# Fitting a nanobody to a β-strand surface of a DUF4926 protein

An exposed stretch of β-strand poses a mixed chemical problem. Its backbone can offer hydrogen bonds, but only to a partner in the right geometry, while its side chains place oily and charged groups close together. A binder has to cover the oily parts without leaving polar groups stranded away from water. The target here is a DUF4926 domain-containing protein from the Terrabacteria group, possibly a single domain of it, and the binder is a nanobody of 126 residues.

Target sequence: MMAVREKSTDRQGRPLTPGARVRVLAEQGNPEASVVRVLDDYEVVTVQFEKPTKVERMYKTSEVEVV

Starting nanobody: QVQLQESGGGLVQAGGSLRLSCAASERISNLGTVGWFRQGPGKEREFAAAILWNDDTTYYADSVKGRFTISRDNDKNTVYLQMNSLKPDDTAVYYCAASHVDLGPLAYIAEFYDYWGQGTQVTVSS

A model of the two together, with the target as the first chain:
Amino acid sequence: MMAVREKSTDRQGRPLTPGARVRVLAEQGNPEASVVRVLDDYEVVTVQFEKPTKVERMYKTSEVEVV
Amino acid sequence: QVQLQESGGGLVQAGGSLRLSCAASERISNLGTVGWFRQGPGKEREFAAAILWNDDTTYYADSVKGRFTISRDNDKNTVYLQMNSLKPDDTAVYYCAASHVDLGPLAYIAEFYDYWGQGTQVTVSS
């Protein structure tokens, strides 16, 4: 098997995948959001909040926690 | 595809001011981040300023803080860079860049920007 790149994990070491629900620790109130994309090479993740916004927001993987 | 067009560059004496404009082909509300980068003679491209769509939070490189102001006008679909107290070291090609993503505090990282303008030359003479 060829080497598999390490998958990005949240603050607690849990795997991050598109569609996962996360709590965003970098924002006041730790709002929940859904993971849209994971950029493993940069250790960042984009999320979309439930509010009516079209814009994904980028966070470091250490700034989120899988719910 | 977003197209970005910078304008407002030119020659100005030290201590002077210029305002750069960046017009976008799509509504600015579809962009999460708009930023300005610059590349001086013999230097690498460096971050200057960025503005986030969601709350108009702004970020500035230390070298321009207090002298440059980034802003936007949603009705004109344009982002501005007001440059005051210009110095010869500010001489550079200035590039507007955009991402559909709200980059937050990572807005200084050029690799996360998907769209780039062609640049406008700013020359500051002593």

None of these nanobodies has been made or assayed, and every structure and binding effect is a prediction. Residues are numbered sequentially along each chain, with no antibody numbering scheme.

The starting design binds through its CDR3 loop. Binder Val101 lies against target Glu56, Arg57 and Met58. Binder Asp102 forms backbone-to-backbone hydrogen bonds with Glu56 and Met58, and its side chain makes a salt bridge with Arg57. Binder Leu103, Leu106 and Phe112 also touch Met58, with Leu106 reaching target Val44 and Phe112 reaching target Tyr42.

Each design adds one mutation to the best design so far and is compared with it. Mutated residues always belong to the binder.

## Design 1: Leu103 to Arg

Changing Leu103 in CDR3 to Arg makes predicted binding weaker. The leucine rests on target Met58, whereas the arginine variant has no reliable bound pose. A charged group is probably a poor replacement for hydrocarbon beside a nonpolar methionine. The starting design remains the best so far.

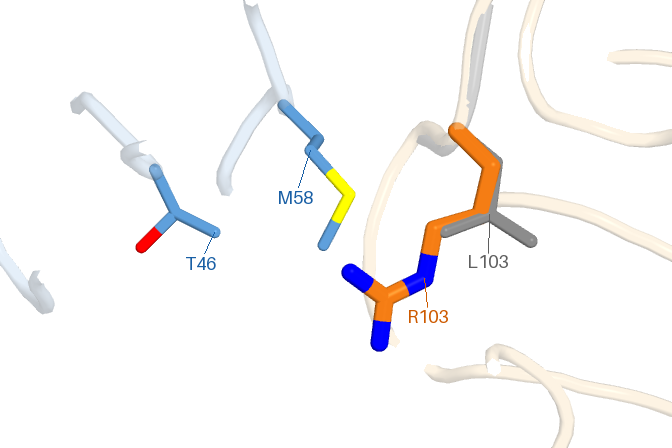
Leu103 to Arg, overlaid on the earlier design's pose near target Thr46 and Met58, with the old side chain gray, the new one orange and target residues blue. In every panel, a dashed line is a polar contact in that particular model; the text follows the consensus of the predictions, so the two can differ.

## Design 2: Leu103 to Met

With Met at position 103, predicted binding is stronger. The new side chain keeps the contact with target Met58, and binder Phe112 gains one with target Leu39. Methionine is nonpolar like leucine but unbranched and more flexible, which may let the loop settle more closely onto the target. This becomes the best design so far, and Met103 is carried forward.

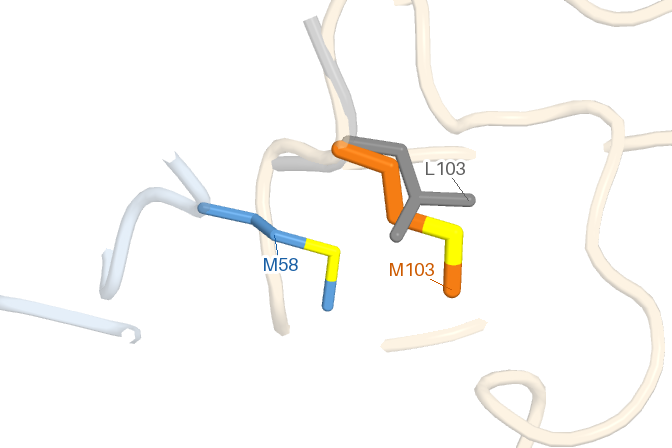
Leu103 to Met, shown with target Met58.

## Design 3: Asp102 to Asn

Replacing Asp102 in CDR3 with Asn gives weaker predicted binding. The aspartate supplies both backbone pairing and the salt bridge to target Arg57, and with asparagine no dependable pose emerges. Asparagine has nearly the same shape but no charge, so the missing attraction may matter in this version of the loop. Asp102 stays.

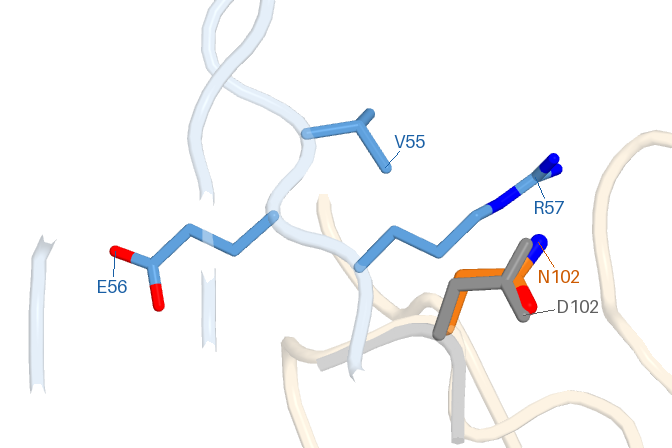
Asp102 to Asn, with target Val55, Glu56 and Arg57.

## Design 4: Ile109 to Lys

Predicted binding is weaker when Ile109, further along CDR3, becomes Lys. In the best design so far, the isoleucine leans on target Tyr42. The lysine variant cannot be placed on the target with any certainty, so its contacts are unknown. Plausibly, a compact hydrocarbon covers the tyrosine better than a mobile, charged chain does. The mutation is dropped.

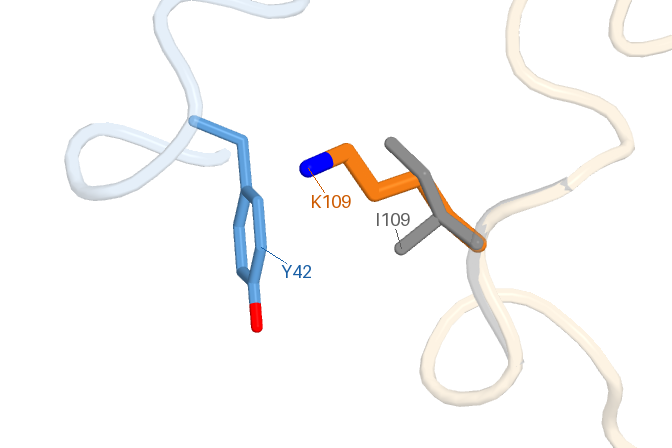
Ile109 to Lys, overlaid on the earlier design's pose beside target Tyr42.

## Design 5: Leu106 to Tyr

Putting Tyr in place of Leu106 in CDR3 weakens predicted binding. The leucine touches target Val44, Met58 and Lys60. Tyrosine keeps Val44 and Met58 but loses Lys60, and binder Val101 loses its contact with target Arg57. The larger side chain thus reaches less of the target, perhaps because accommodating its hydroxyl-tipped ring disturbs the loop. Leu106 is retained.

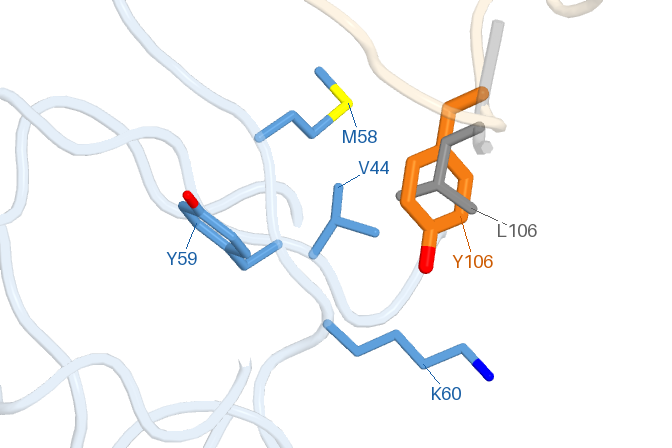
Leu106 to Tyr, among target Val44, Met58, Tyr59 and Lys60.

## Design 6: Val101 to Thr

The mutation of Val101 in CDR3 to Thr leads to weaker predicted binding. Valine sits against target Glu56, Arg57 and Met58, while the threonine variant finds no convincing pose. Threonine exchanges a methyl for a hydroxyl with little change in shape, so the original arrangement may depend on a nonpolar group here. Val101 stays.

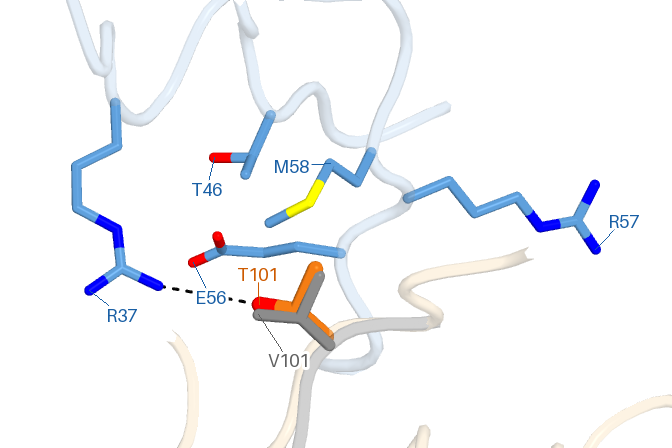
Val101 to Thr, with target Arg37, Thr46, Glu56, Arg57 and Met58.

## Design 7: Val101 to Asp

With Asp at position 101, predicted binding is about the same. The nanobody shifts on the target, however, and of the valine's partners the aspartate keeps only Met58. Binder Asp102 loses its backbone hydrogen bond to target Glu56, binder Glu111 leaves target Tyr42, and binder Phe112 leaves target Leu39.

New contacts appear elsewhere. Binder Asn54 meets target Val55, binder Asp55 forms a salt bridge with target Arg57, and binder Pro105 touches target Tyr59. These seem to offset the losses, a reminder that similar outcomes can conceal different interfaces. Neither polar replacement clearly preserves the original pose, and Val101 is kept.

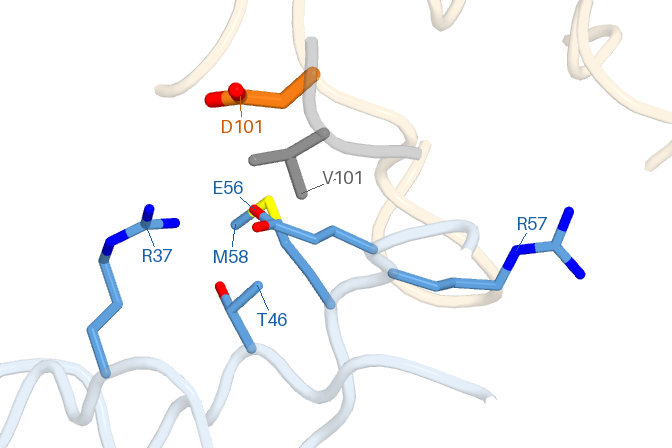
Val101 to Asp, with target Arg37, Thr46, Glu56, Arg57 and Met58.

## Design 8: Asp102 to Glu

Lengthening Asp102 to Glu makes predicted binding weaker. Glutamate keeps the backbone hydrogen bonds to target Glu56 and Met58 and the salt bridge to Arg57, and it adds a contact with target Val55. The contacts therefore do not explain the decline. The extra methylene may worsen the geometry or cost more flexibility on binding, but charge alone is evidently not enough. Asp102 remains.

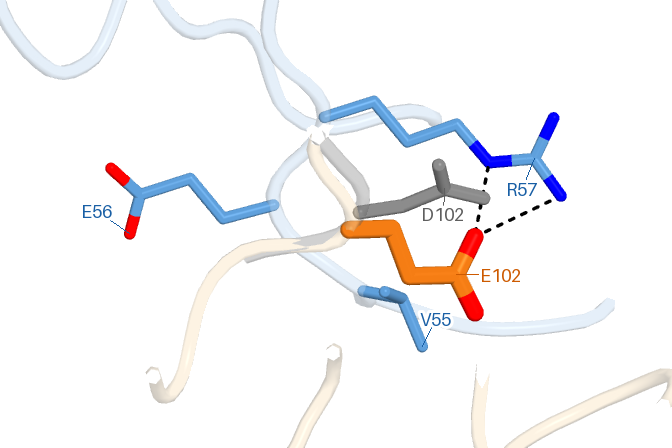
Asp102 to Glu, beside target Val55, Glu56 and Arg57.

## Design 9: Asn30 to Trp

In CDR1, changing Asn30 to Trp leaves predicted binding essentially unchanged. The asparagine only grazes target Val55, and the tryptophan makes no lasting contact with the target. Binder Leu106 does pick up target Tyr59, without evident benefit. A large ring presumably offers little when it has no surface to cover, and the mutation is not kept.

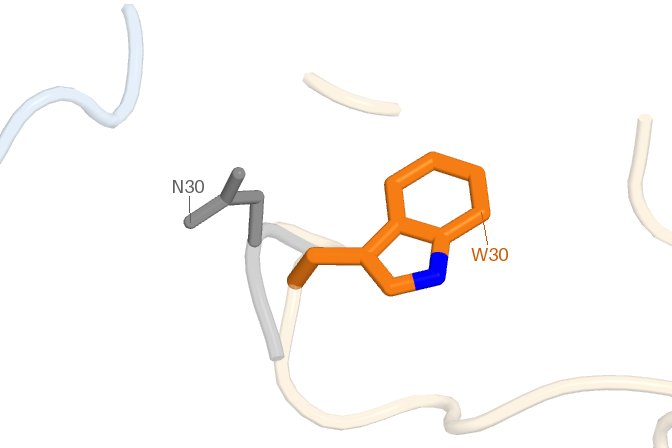
Asn30 to Trp, with no target residue close enough to be drawn.

## Design 10: Gly32 to Tyr

Predicted binding holds about level when Gly32, also in CDR1, becomes Tyr. Glycine just brushes target Val55, whereas tyrosine makes a real contact with it. That contact lies at the rim of the interface and may bury too little surface to matter. The best design so far keeps Gly32.

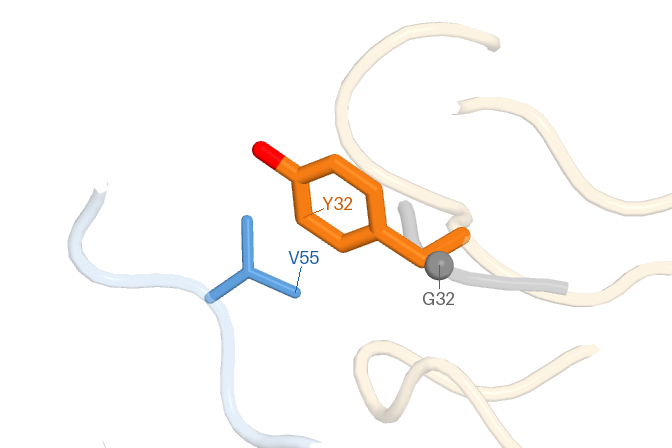
Gly32 to Tyr, next to target Val55.

## Design 11: Asn30 to Gln

Exchanging Asn30 for Gln makes no appreciable difference to predicted binding. The faint contact with target Val55 disappears, and the longer amide finds no steady partner. Together with the tryptophan result, this suggests that position 30 contributes little to the interface. Asn30 stays.

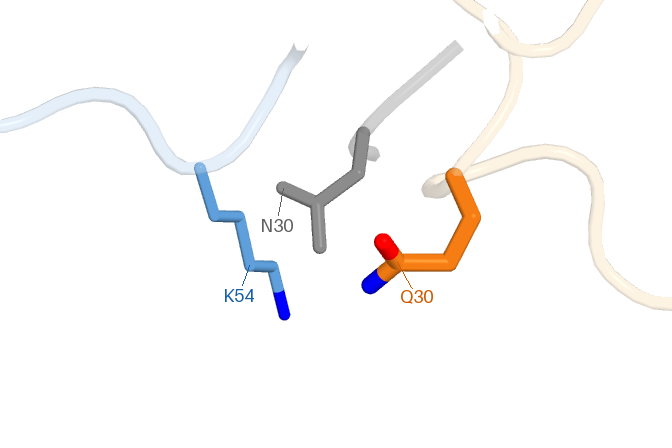
Asn30 to Gln, shown with target Lys54.

## Design 12: Asp102 to Gln

With Gln replacing Asp102, predicted binding is weaker. The backbone hydrogen bonds to target Glu56 and Met58 survive, and binder His100 adds its own to Glu56. However, residue 102 loses both its salt bridge and its close contact with target Arg57, and binder Val101 loses Arg57 too. Since glutamate also does worse despite its charge, extra length is a plausible shared handicap. The mutation is discarded.

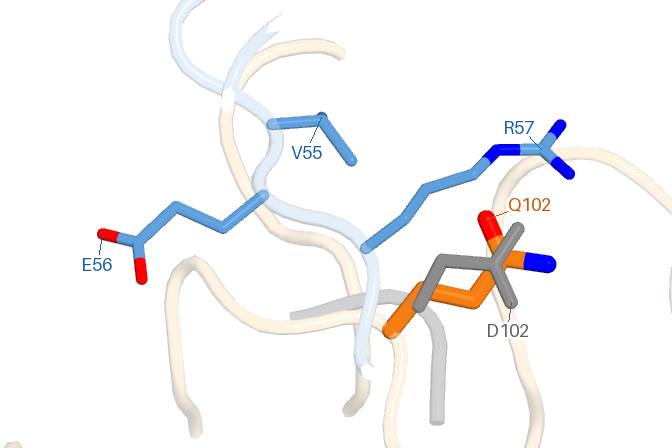
Asp102 to Gln, with target Val55, Glu56 and Arg57.

## Design 13: Leu106 to Phe

Changing Leu106 to Phe makes predicted binding stronger. Phenylalanine keeps the leucine's contacts with target Val44, Met58 and Lys60 and extends to Tyr59, although binder Glu111 loses its contact with target Tyr42.

The comparison with design 5 is useful because tyrosine differs from phenylalanine only by a hydroxyl. This patch appears to welcome a broad nonpolar ring, which suggests that tyrosine's difficulty lies in its polar tip. Phe106 joins Met103 in the best design so far.

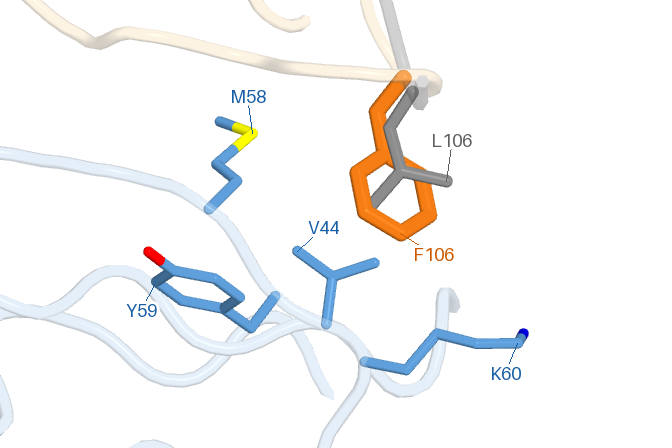
Leu106 to Phe, among target Val44, Met58, Tyr59 and Lys60.

## Design 14: Phe112 to Tyr

Mutating Phe112 in CDR3 to Tyr results in weaker predicted binding. Phenylalanine contacts target Leu39, Tyr42 and Met58. Tyrosine keeps Leu39 and Met58, gives up Tyr42, reaches Arg37 and Thr46, and forms a hydrogen bond with Thr46. Binder Asn30 also gains a contact with target Lys54.

These additions do not account for the outcome. The bulkier ring may crowd the site, and a new hydrogen bond need not repay the cost of stripping water from a hydroxyl. The mutation is not adopted.

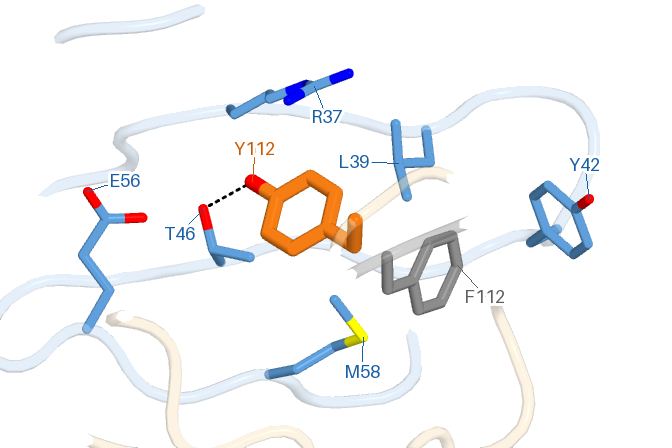
Phe112 to Tyr, with target Arg37, Leu39, Tyr42, Thr46, Glu56 and Met58.

## Design 15: Asp102 to Asn

When Asp102 becomes Asn with Phe106 now present, predicted binding is about the same. Asparagine loses the salt bridge but still lies against target Arg57 and keeps the backbone hydrogen bonds to Glu56 and Met58.

The same mutation gives weaker predicted binding in design 3, where position 106 is leucine. Phe106 may hold the loop well enough to make the charge dispensable, provided the side chain stays short. With nothing gained, Asp102 is kept.

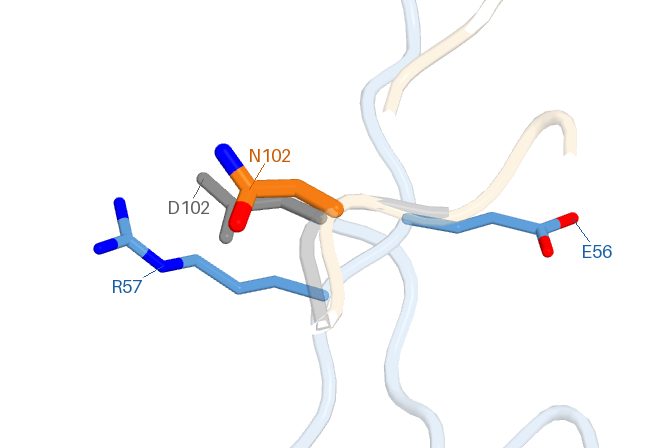
Asp102 to Asn, beside target Glu56 and Arg57.

## Design 16: Phe112 to Ala

Cutting Phe112 back to Ala makes predicted binding much stronger. The ring's contacts with target Leu39, Tyr42 and Met58 vanish. In their place, the backbone of Ala112 forms a hydrogen bond with target Arg37, and binder Glu111 forms one with target Tyr42.

A likely reading is that the ring, despite its contacts, keeps this part of the loop from approaching its polar partners. That would also fit the poorer result with the still larger tyrosine. Ala112 is carried forward with Met103 and Phe106 in the best design so far.

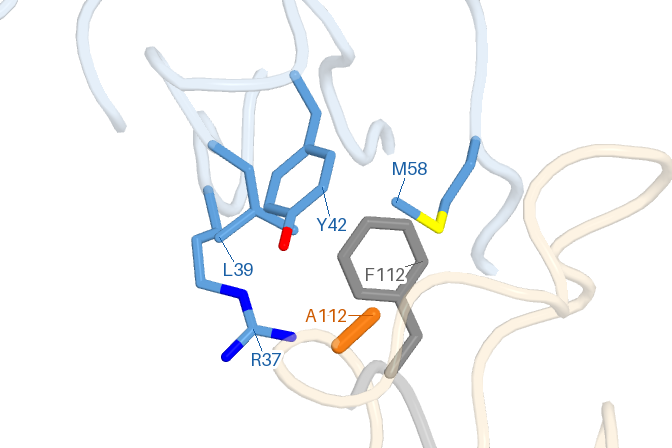
Phe112 to Ala, with target Arg37, Leu39, Tyr42 and Met58.

## Design 17: Trp53 to Leu

In CDR2, replacing Trp53 with Leu has no clear effect on predicted binding. Neither side chain makes a persistent contact with the target, so the change in size probably goes unfelt at the interface. Trp53 stays.

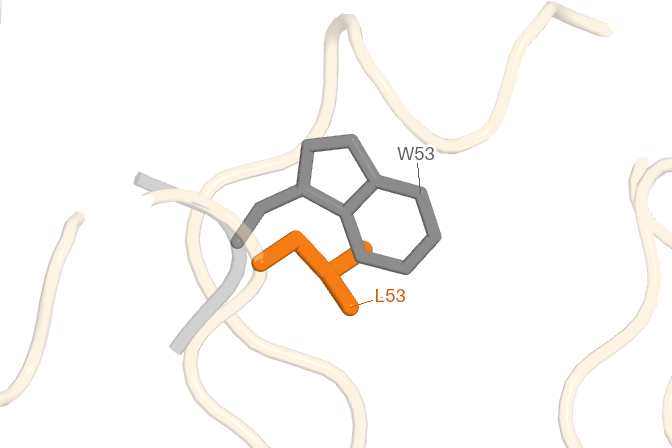
Trp53 to Leu, with no target residue near enough to be drawn.

## Design 18: Glu111 to Trp

Predicted binding is weaker when Glu111 in CDR3 becomes Trp. The glutamate lies against target Tyr42 and hydrogen-bonds to it, while tryptophan only skims Tyr42 and Arg37. Binder Tyr108 gains a contact with Tyr42 and binder Ile109 with target Leu39, but these apparently do not compensate. A carboxylate can accept a hydrogen bond from the tyrosine hydroxyl, a role that an indole fills poorly. Glu111 is retained.

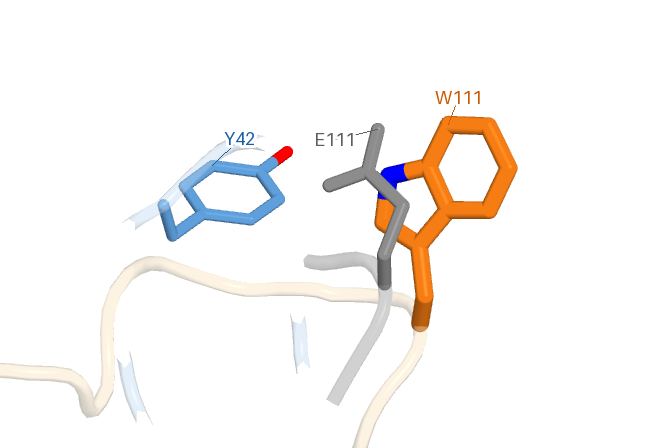
Glu111 to Trp, beside target Tyr42.

## What this target wants from a binder

The best design overall is design 16, which combines Leu103 to Met, Leu106 to Phe and Phe112 to Ala. Its predicted binding is much stronger than that of the starting nanobody, and its interface is modelled with confidence.

Final nanobody: QVQLQESGGGLVQAGGSLRLSCAASERISNLGTVGWFRQGPGKEREFAAAILWNDDTTYYADSVKGRFTISRDNDKNTVYLQMNSLKPDDTAVYYCAASHVDMGPFAYIAEAYDYWGQGTQVTVSS

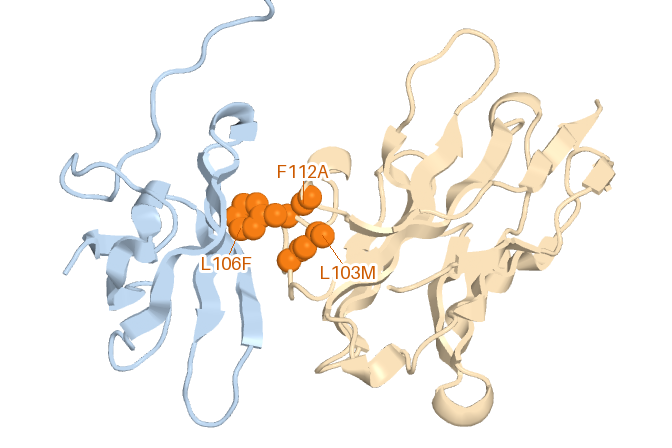
The whole final complex, with the target pale blue, the binder pale orange and the side chains that differ from the start as orange spheres.

The predictions favor a CDR3 that pairs with the target backbone at Glu56 and Met58 and surrounds the Met58 side chain with nonpolar groups. Binder position 102 supplies the pairing and prefers a short side chain. Asp adds a salt bridge to target Arg57, and Asn matches it only in the design containing Phe106. The nonpolar cover comes from binder Val101, a flexible Met103 and the ring of Phe106, which spans target Val44, Met58, Tyr59 and Lys60. Binder Ile109 extends that cover over target Tyr42 and Val44.

Further along the loop, the predictions favor polar contacts and little bulk. Binder Glu111 hydrogen-bonds to target Tyr42, and a small Ala112 appears to let the backbone reach target Arg37. Binder Asp114 also forms a salt bridge with Arg37, although no mutation tests its contribution.

The changes to avoid, on these predictions, are a positive charge at binder position 103 or 109, a hydroxyl at 101 or 106, a longer side chain at 102, and a large ring at 111 or 112. The mutations tried in CDR1 and CDR2 make little difference, and the modelled gains all come from the fit of CDR3.